# Fitting a two-helix minibinder to a nucleotidyltransferase domain

A phenylalanine stands at one end of a helical patch on this target, a nucleotidyltransferase domain-containing protein from a Spirochaetota bacterium. Beyond its ring runs a strip of valine, leucine and isoleucine, bordered by charged side chains. A 63-residue minibinder lays two helices along that strip.

Target sequence: MNKEQLVTTLKQFFNEHAQQWNVTMAFLYGSWAHGMQRNDSDIDIAIMMKINDPDEIFDSVNSITLSLTDLLHREVNVLYIDDDISKPMLHYNAIVKGEVVYFDDFTHYVDVVLKAIGQMEDFSVFGLTWQKQIAEQNLKDLRNA

Starting binder: LKELIKDLYPLMGAVQQELANADPGDRKWIRRLERAAEKTAKAIERVSKRLEKMEAEEAAENN

Here is the predicted structure of the unmutated complex.
């Protein structure tokens, strides 16, 4: 299976099933989205949903994960993305740098992309010190190896 | 910030393509697409101005 076949399969899957789980958007991200996958690479999927109940979200994510794992015969990781896009770097990497495989409405998709970019914009301004600390820790790890 | 601008231009392209393909009689849909284009243009303007401000501040600090 190659990326193009995966994307086609994912588009068909969500087009058929998104309404039953109230999925509004789905994205392929990670190594498969960028063509850097290995044969045994996990398939990283992100979803957005109309659901606010944490228990219902958990159940739907598990059902989607099981259905996709059964369909694709590979380990599938499903990431839930909240409407506030509360984890800017993680969510930006799925929404903006990933590949969209489903949306309920094109203008909703535009709004989501713009929100992800805005959250990442704010993170870049305020999170630079945190990123520098991560880089410094990596240098320390190299020295101690 | 420069990378975010690179993400915004393809999005504007997608919106403009949808406008070009839209049924001229579907006036609600056209208005929604025009609003999406306006939002995207405002985001491009906002991010560009923020980048200019940061570059000016860096220049001032290096005096």
């Amino acid at each position: 299976m190659n990326k193009e076949q995966l994307v086609t399969t994912l588009k068909q899957f969500f087009n058929e099933h998104a309404q039953q789980w109230n999925v509004t958007m789905a994205f392929l991200y990670g190594s498969w989205a960028h063509g850097m996958q290995r044969n045994d690479s996990d398939i990283d999927i992100a979803i957005m949903m109309k659901i606010n109940d944490p228990d219902e979200i958990f159940d739907s994510v598990n059902s989607i994960t099981l259905s996709l794992t059964d369909l694709l015969h590979r380990e599938v990781n499903v990431l839930y993305i909240d409407d506030d896009i509360s984890k800017p770097m993680l969510h930006y990497n799925a929404i903006v740098k990933g590949e969209v495989v489903y949306f309920d409405d094109f203008t909703h998709y535009v709004d989501v992309v713009l929100k992800a970019i805005g959250q990442m914009e704010d993170f870049s301004v305020f999170g630079l010190t945190w990123q520098k600390q991560i880089a410094e820790q990596n240098l320390k790890d190299l020295r101690n190896a | 910030l420069k990378e975010l601008i690179k993400d915004l231009y393809p999005l504007m392209g997608a919106v403009q393509q949808e406008l070009a393909n839209a049924d001229p009689g579907d006036r609600k849909w056209i208005r929604r697409l025009e609003r999406a284009a306006e939002k995207t243009a405002k985001a491009i303007e906002r991010v560009s101005k923020r980048l200019e401000k940061m570059e000016a501040e860096e220049a001032a600090e290096n005096n």

All structures and binding effects here are computed, not measured. Each step makes substitutions in the binder and is compared with the working design, the best so far.

## 1. L4I and L11K

With L4I and L11K, the modelled interface deteriorates. Both leucines belong to the binder's first helix: Leu4 rests against target Tyr92, Ile117, Met120 and Glu121, and Leu11 against Val110, Val113 and Leu114. The variant has no reliable placement. A lysine charge on that greasy surface is a plausible cause, though isoleucine's different branching may also matter.

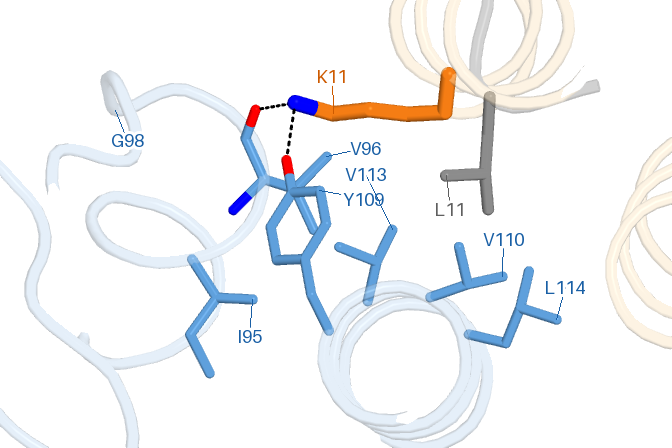
L11K near target Val110, Val113 and Leu114, with the old side chain gray, the new one orange and target residues blue. The close-ups each come from a single predicted structure, whose polar contacts are dashed; only those that persist from model to model count as bonds in the text.

## 2. A14L and V15A

A14L with V15A is predicted to diminish binding. Binder Ala14 and Val15 both touch the target's phenylalanine, Phe106, and Val15 also reaches Val110. The new arrangement is uncertain, but trimming the valine could leave a gap that a larger neighbour cannot fill.

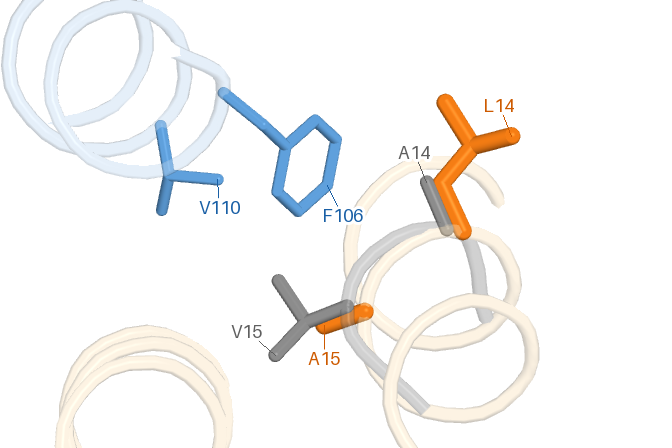
V15A and A14L beside target Phe106 and Val110.

## 3. L33F and R50Y

The modelled interface deteriorates sharply under L33F and R50Y. On the binder's second helix, Leu33 meets target Phe106, while Arg50 forms a salt bridge with Glu121. No dependable pose emerges, so crowding near Phe106 and the lost charge pair both remain possible explanations.

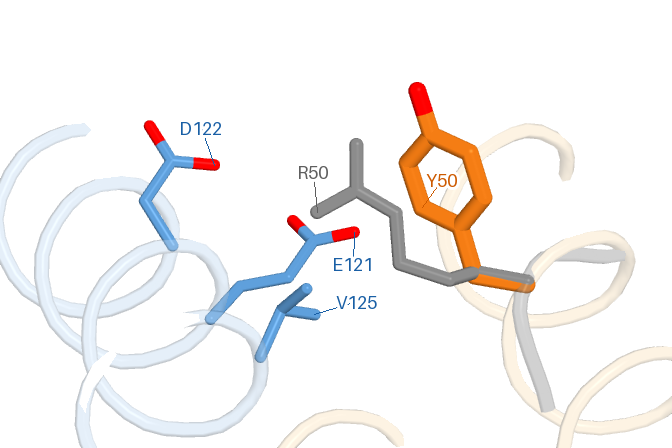
R50Y, laid onto the earlier design's pose, near target Glu121, Asp122 and Val125.

## 4. K6P and A14L

Together, K6P and A14L are predicted to boost binding. Binder position 6 has no lasting target contact as lysine or proline. Leu14 lies against target Phe106 as alanine did, perhaps covering more of the ring, though either substitution could be responsible. Both enter the working design.

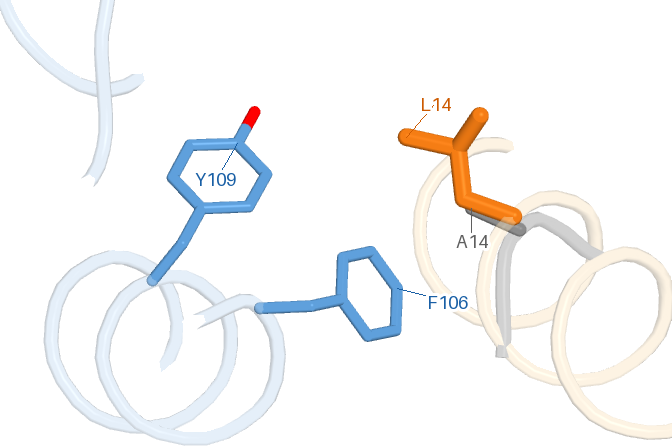
A14L beside target Phe106 and Tyr109.

## 5. E3Q and E61R

E3Q and E61R leave the modelled interface essentially unchanged. In the working design, Glu3 only grazes target Tyr92 and Lys97, and glutamine grazes just Tyr92. Position 61, near the binder's C-terminus, makes no stable contact either way. Neither substitution is kept.

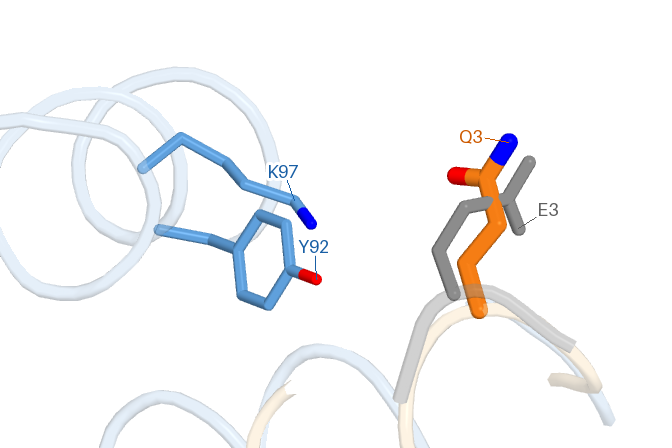
E3Q near target Tyr92 and Lys97.

## 6. R50L and E61R

Predicted binding holds steady with R50L and E61R. Binder Arg50 now bridges to target Glu121 and Asp122 and leans on Val125; leucine keeps only the Val125 contact. Binder Met54 gains a contact with target Leu128, while Arg61 sits near the similarly charged target Lys132. New packing may offset the lost salt bridges. The working design stays.

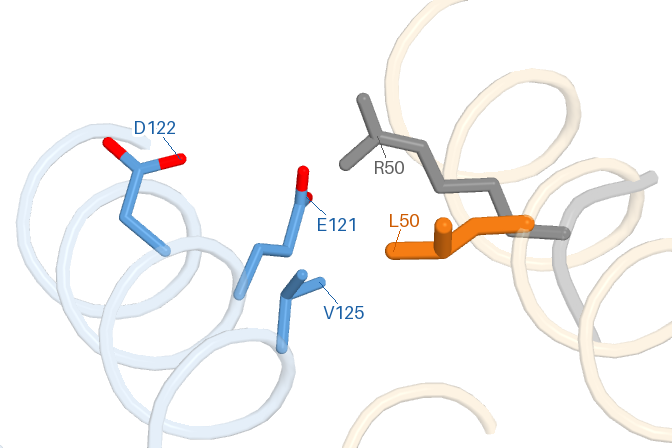
R50L near target Glu121, Asp122 and Val125.

## 7. R46H and E61P

R46H plus E61P is predicted to diminish binding. Binder Arg46 lies against target Glu121 and pairs with its charge, whereas the shorter, mostly neutral histidine offers a hydrogen bond. Arg50 also loses its bridge to target Asp122. Weaker charge pairing may explain the decline, although Pro61, which stays off the target, could disturb the helix end.

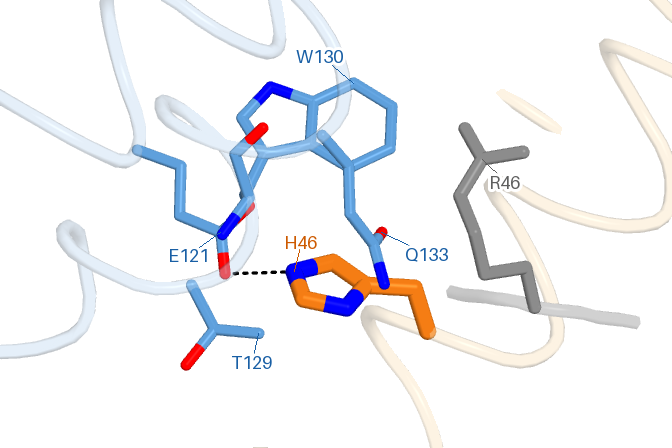
R46H with target Glu121, Trp130 and Gln133.

## 8. E18S and R32Q

After E18S and R32Q, the modelled interface deteriorates badly. Binder Glu18 lies against target Phe106, which serine hardly reaches. Binder Arg32 makes a salt bridge to Asp105 and a hydrogen bond to Thr107; glutamine merely brushes Thr107. Both shorter side chains appear to loosen this end of the site.

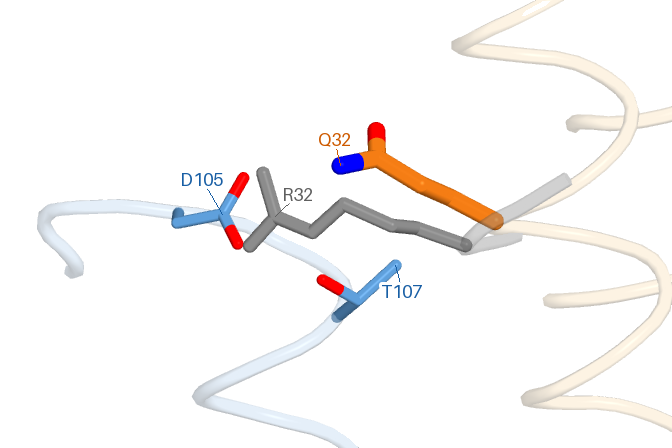
R32Q near target Asp105 and Thr107.

## 9. L33Y and R50H

A large drop in predicted binding follows L33Y and R50H. Binder Leu33 sits against target Phe106 and Arg50 against Glu121 and Val125, but the variant cannot be placed with confidence. Since leucine was tolerated at position 50, suspicion falls on a second bulky ring at 33, although histidine may fit poorly too.

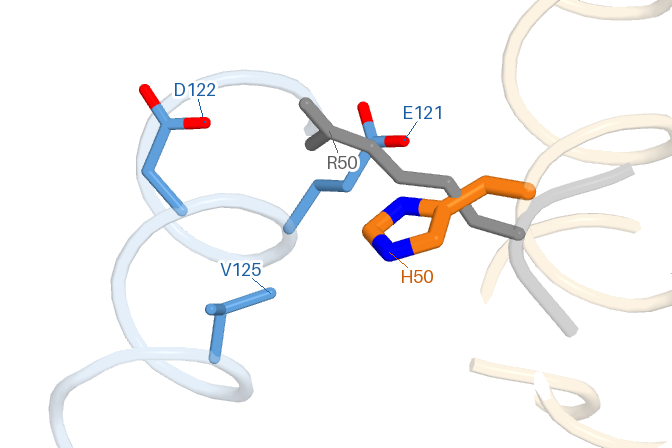
R50H near target Glu121, Asp122 and Val125.

## 10. T40R and E61Y

T40R and E61Y are predicted to diminish binding severely. Binder Thr40 nestles against target Leu114, while Glu61 has no regular partner. The resulting pose is unreliable. A long, charged arginine on the hydrophobic strip seems the likelier problem.

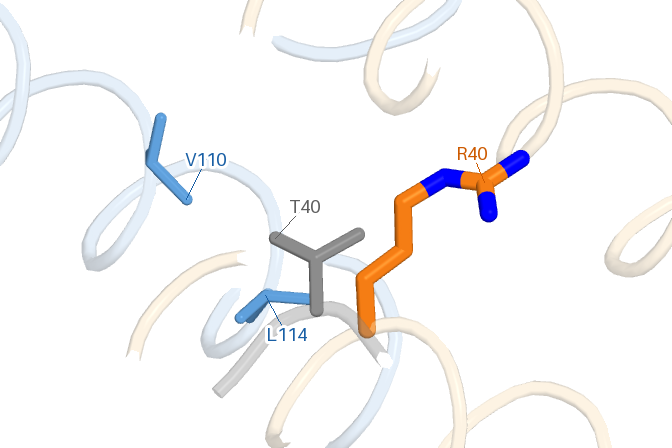
T40R beside target Val110 and Leu114.

## 11. E3Q and P10A

With E3Q and P10A, the modelled interface improves greatly. Contacts do not explain why: binder Gln3 skims target Tyr92, and neither Pro10 nor Ala10 holds a target contact. Proline lacks the backbone hydrogen that helices use for bonding, so alanine may steady the stretch carrying Asp7 and Leu11. The unchanged result with E3Q in step 5 fits that reading without proving it. Both substitutions are carried forward.

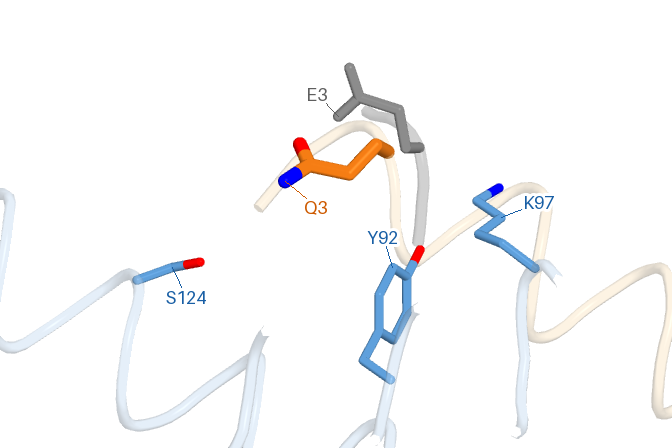
E3Q near target Tyr92, Lys97 and Ser124.

## 12. Q3E and L14A

The reversions Q3E and L14A make little difference to predicted binding. Binder Glu3 loses glutamine's faint touch on target Tyr92, and Ala14 still meets Phe106. Neither Gln3 nor Leu14 looks essential in this background, but the working design retains them.

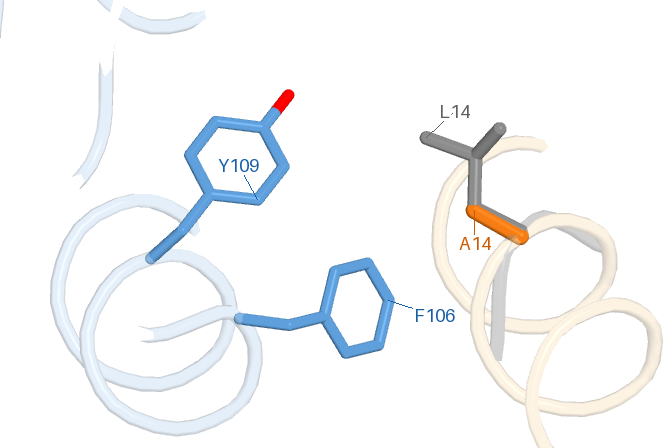
L14A beside target Phe106 and Tyr109.

## 13. L11W and E18F

L11W and E18F make the modelled interface deteriorate steeply. Binder Leu11 fits against target Val110, Val113 and Leu114, and Glu18 against Phe106. With the aromatic replacements, no convincing pose is found. Tryptophan may be too big for leucine's space, so hydrophobicity alone is probably not enough.

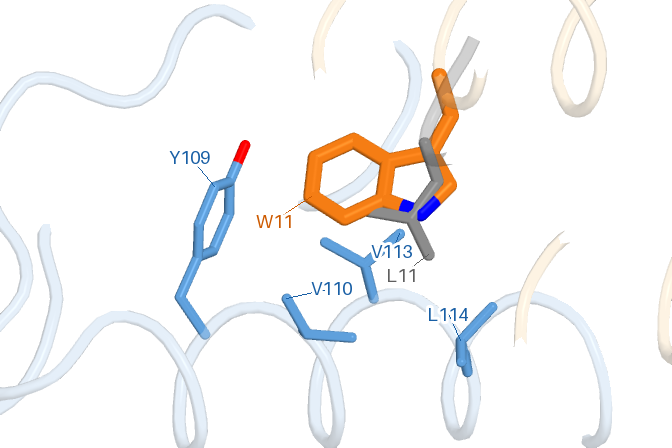
L11W among target Tyr109, Val110, Val113 and Leu114.

## 14. E18D and R46L

Predicted binding falls heavily with E18D and R46L. Binder Asp18 still touches target Phe106, but Leu46 has no persistent contact where arginine paired with Glu121. That lost bridge is the visible change; aspartate's weaker preference for helices may add to the cost.

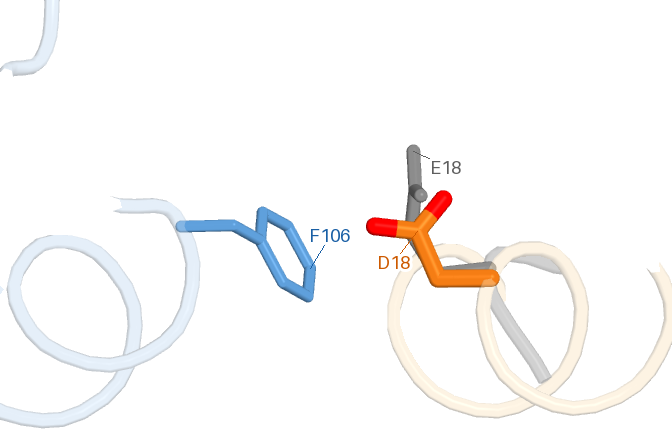
E18D beside target Phe106.

## 15. D7E and R46M

The modelled interface deteriorates with D7E and R46M. Binder Glu7 preserves aspartate's contact with target Val96 and salt bridge to Lys97, but loses the hydrogen bond and packing with Tyr92. Met46 scarcely meets Glu121. Binder Leu1 gains target Val125 as Leu4 loses Met120, suggesting that the first helix shifts. Either lost polar contact could contribute.

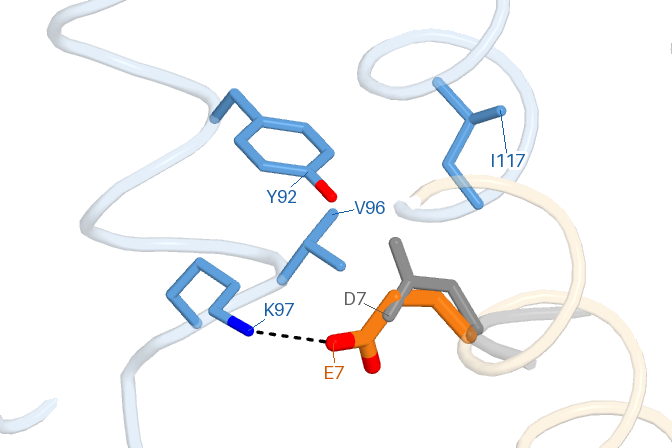
D7E near target Tyr92, Val96 and Lys97.

## 16. E18Q and K39N

E18Q and K39N leave predicted binding about level. Binder Gln18 lies on target Phe106 as glutamate did, suggesting that charge is unnecessary there. Asn39 gives up lysine's salt bridge to target Asp111 and only glances off Leu114, so that bridge appears dispensable. The pair is not adopted.

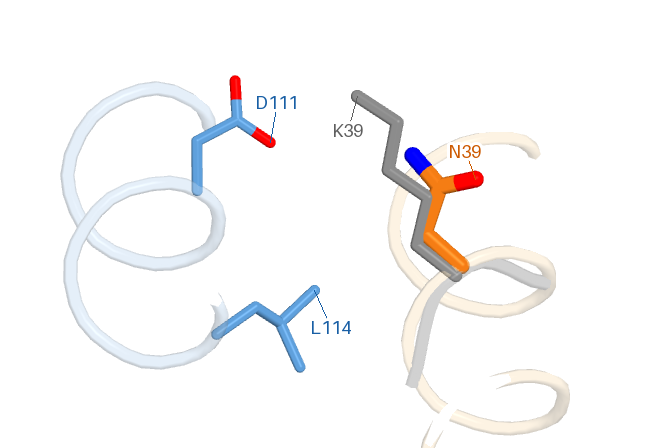
K39N near target Asp111 and Leu114.

## 17. A10V and E18Q

The modelled interface is much the same with A10V and E18Q. Binder Gln18 again keeps the contact with target Phe106. Val10, like alanine, stays clear of the target and can supply the backbone hydrogen bond that proline cannot. The working design is unchanged.

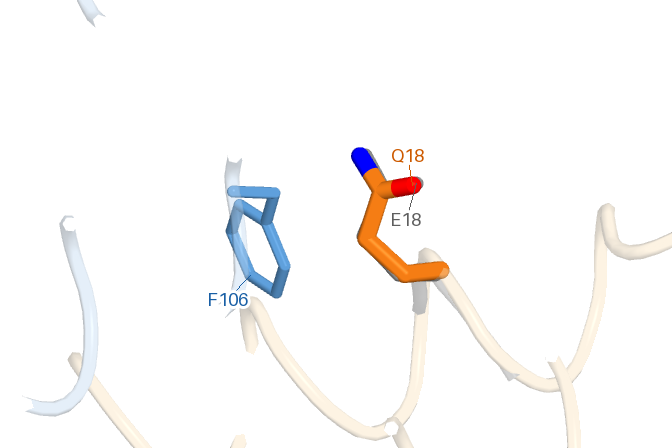
E18Q beside target Phe106.

## What this target wants

The best design comes from step 11 and carries E3Q, K6P, P10A and A14L. Its interface is confidently modelled, and its predicted binding is far better than the starting binder's.

Final binder: LKQLIPDLYALMGLVQQELANADPGDRKWIRRLERAAEKTAKAIERVSKRLEKMEAEEAAENN

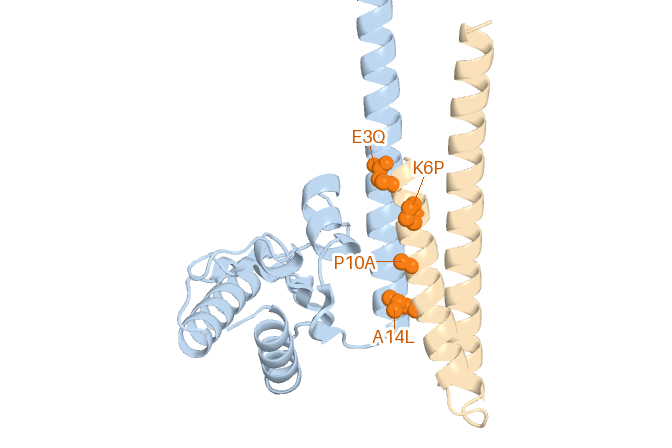
The final complex, with the target pale blue, the binder pale orange and side chains that differ from the start as orange spheres.

The predictions favor moderately sized side chains along the hydrophobic strip. Binder Leu4 and Leu8 cover target Ile117, Leu11 spans Val110, Val113 and Leu114, and the compact Ala36 and Thr40 face Val110 and Leu114. Target Phe106 is surrounded by binder Val15, Trp29 and Leu33, with leucine or alanine at 14 and glutamate or glutamine at 18.

Around the rim, the models favor polar partners of the right length: binder Asp7 for target Tyr92 and Lys97, Arg32 for Asp105 and Thr107, and Arg46 for Glu121. The salt bridges from binder positions 39 and 50 look more negotiable. Position 10 seems best served by a residue other than proline, though the proline at 6 is tolerated.

Substitutions were tested in pairs, so individual blame remains an inference. With that caveat, the predictions argue against positive charge at binder positions 11 and 40, aromatic rings at 11 and 33, shrinking Val15, lengthening Asp7, and giving up the arginines at 32 and 46.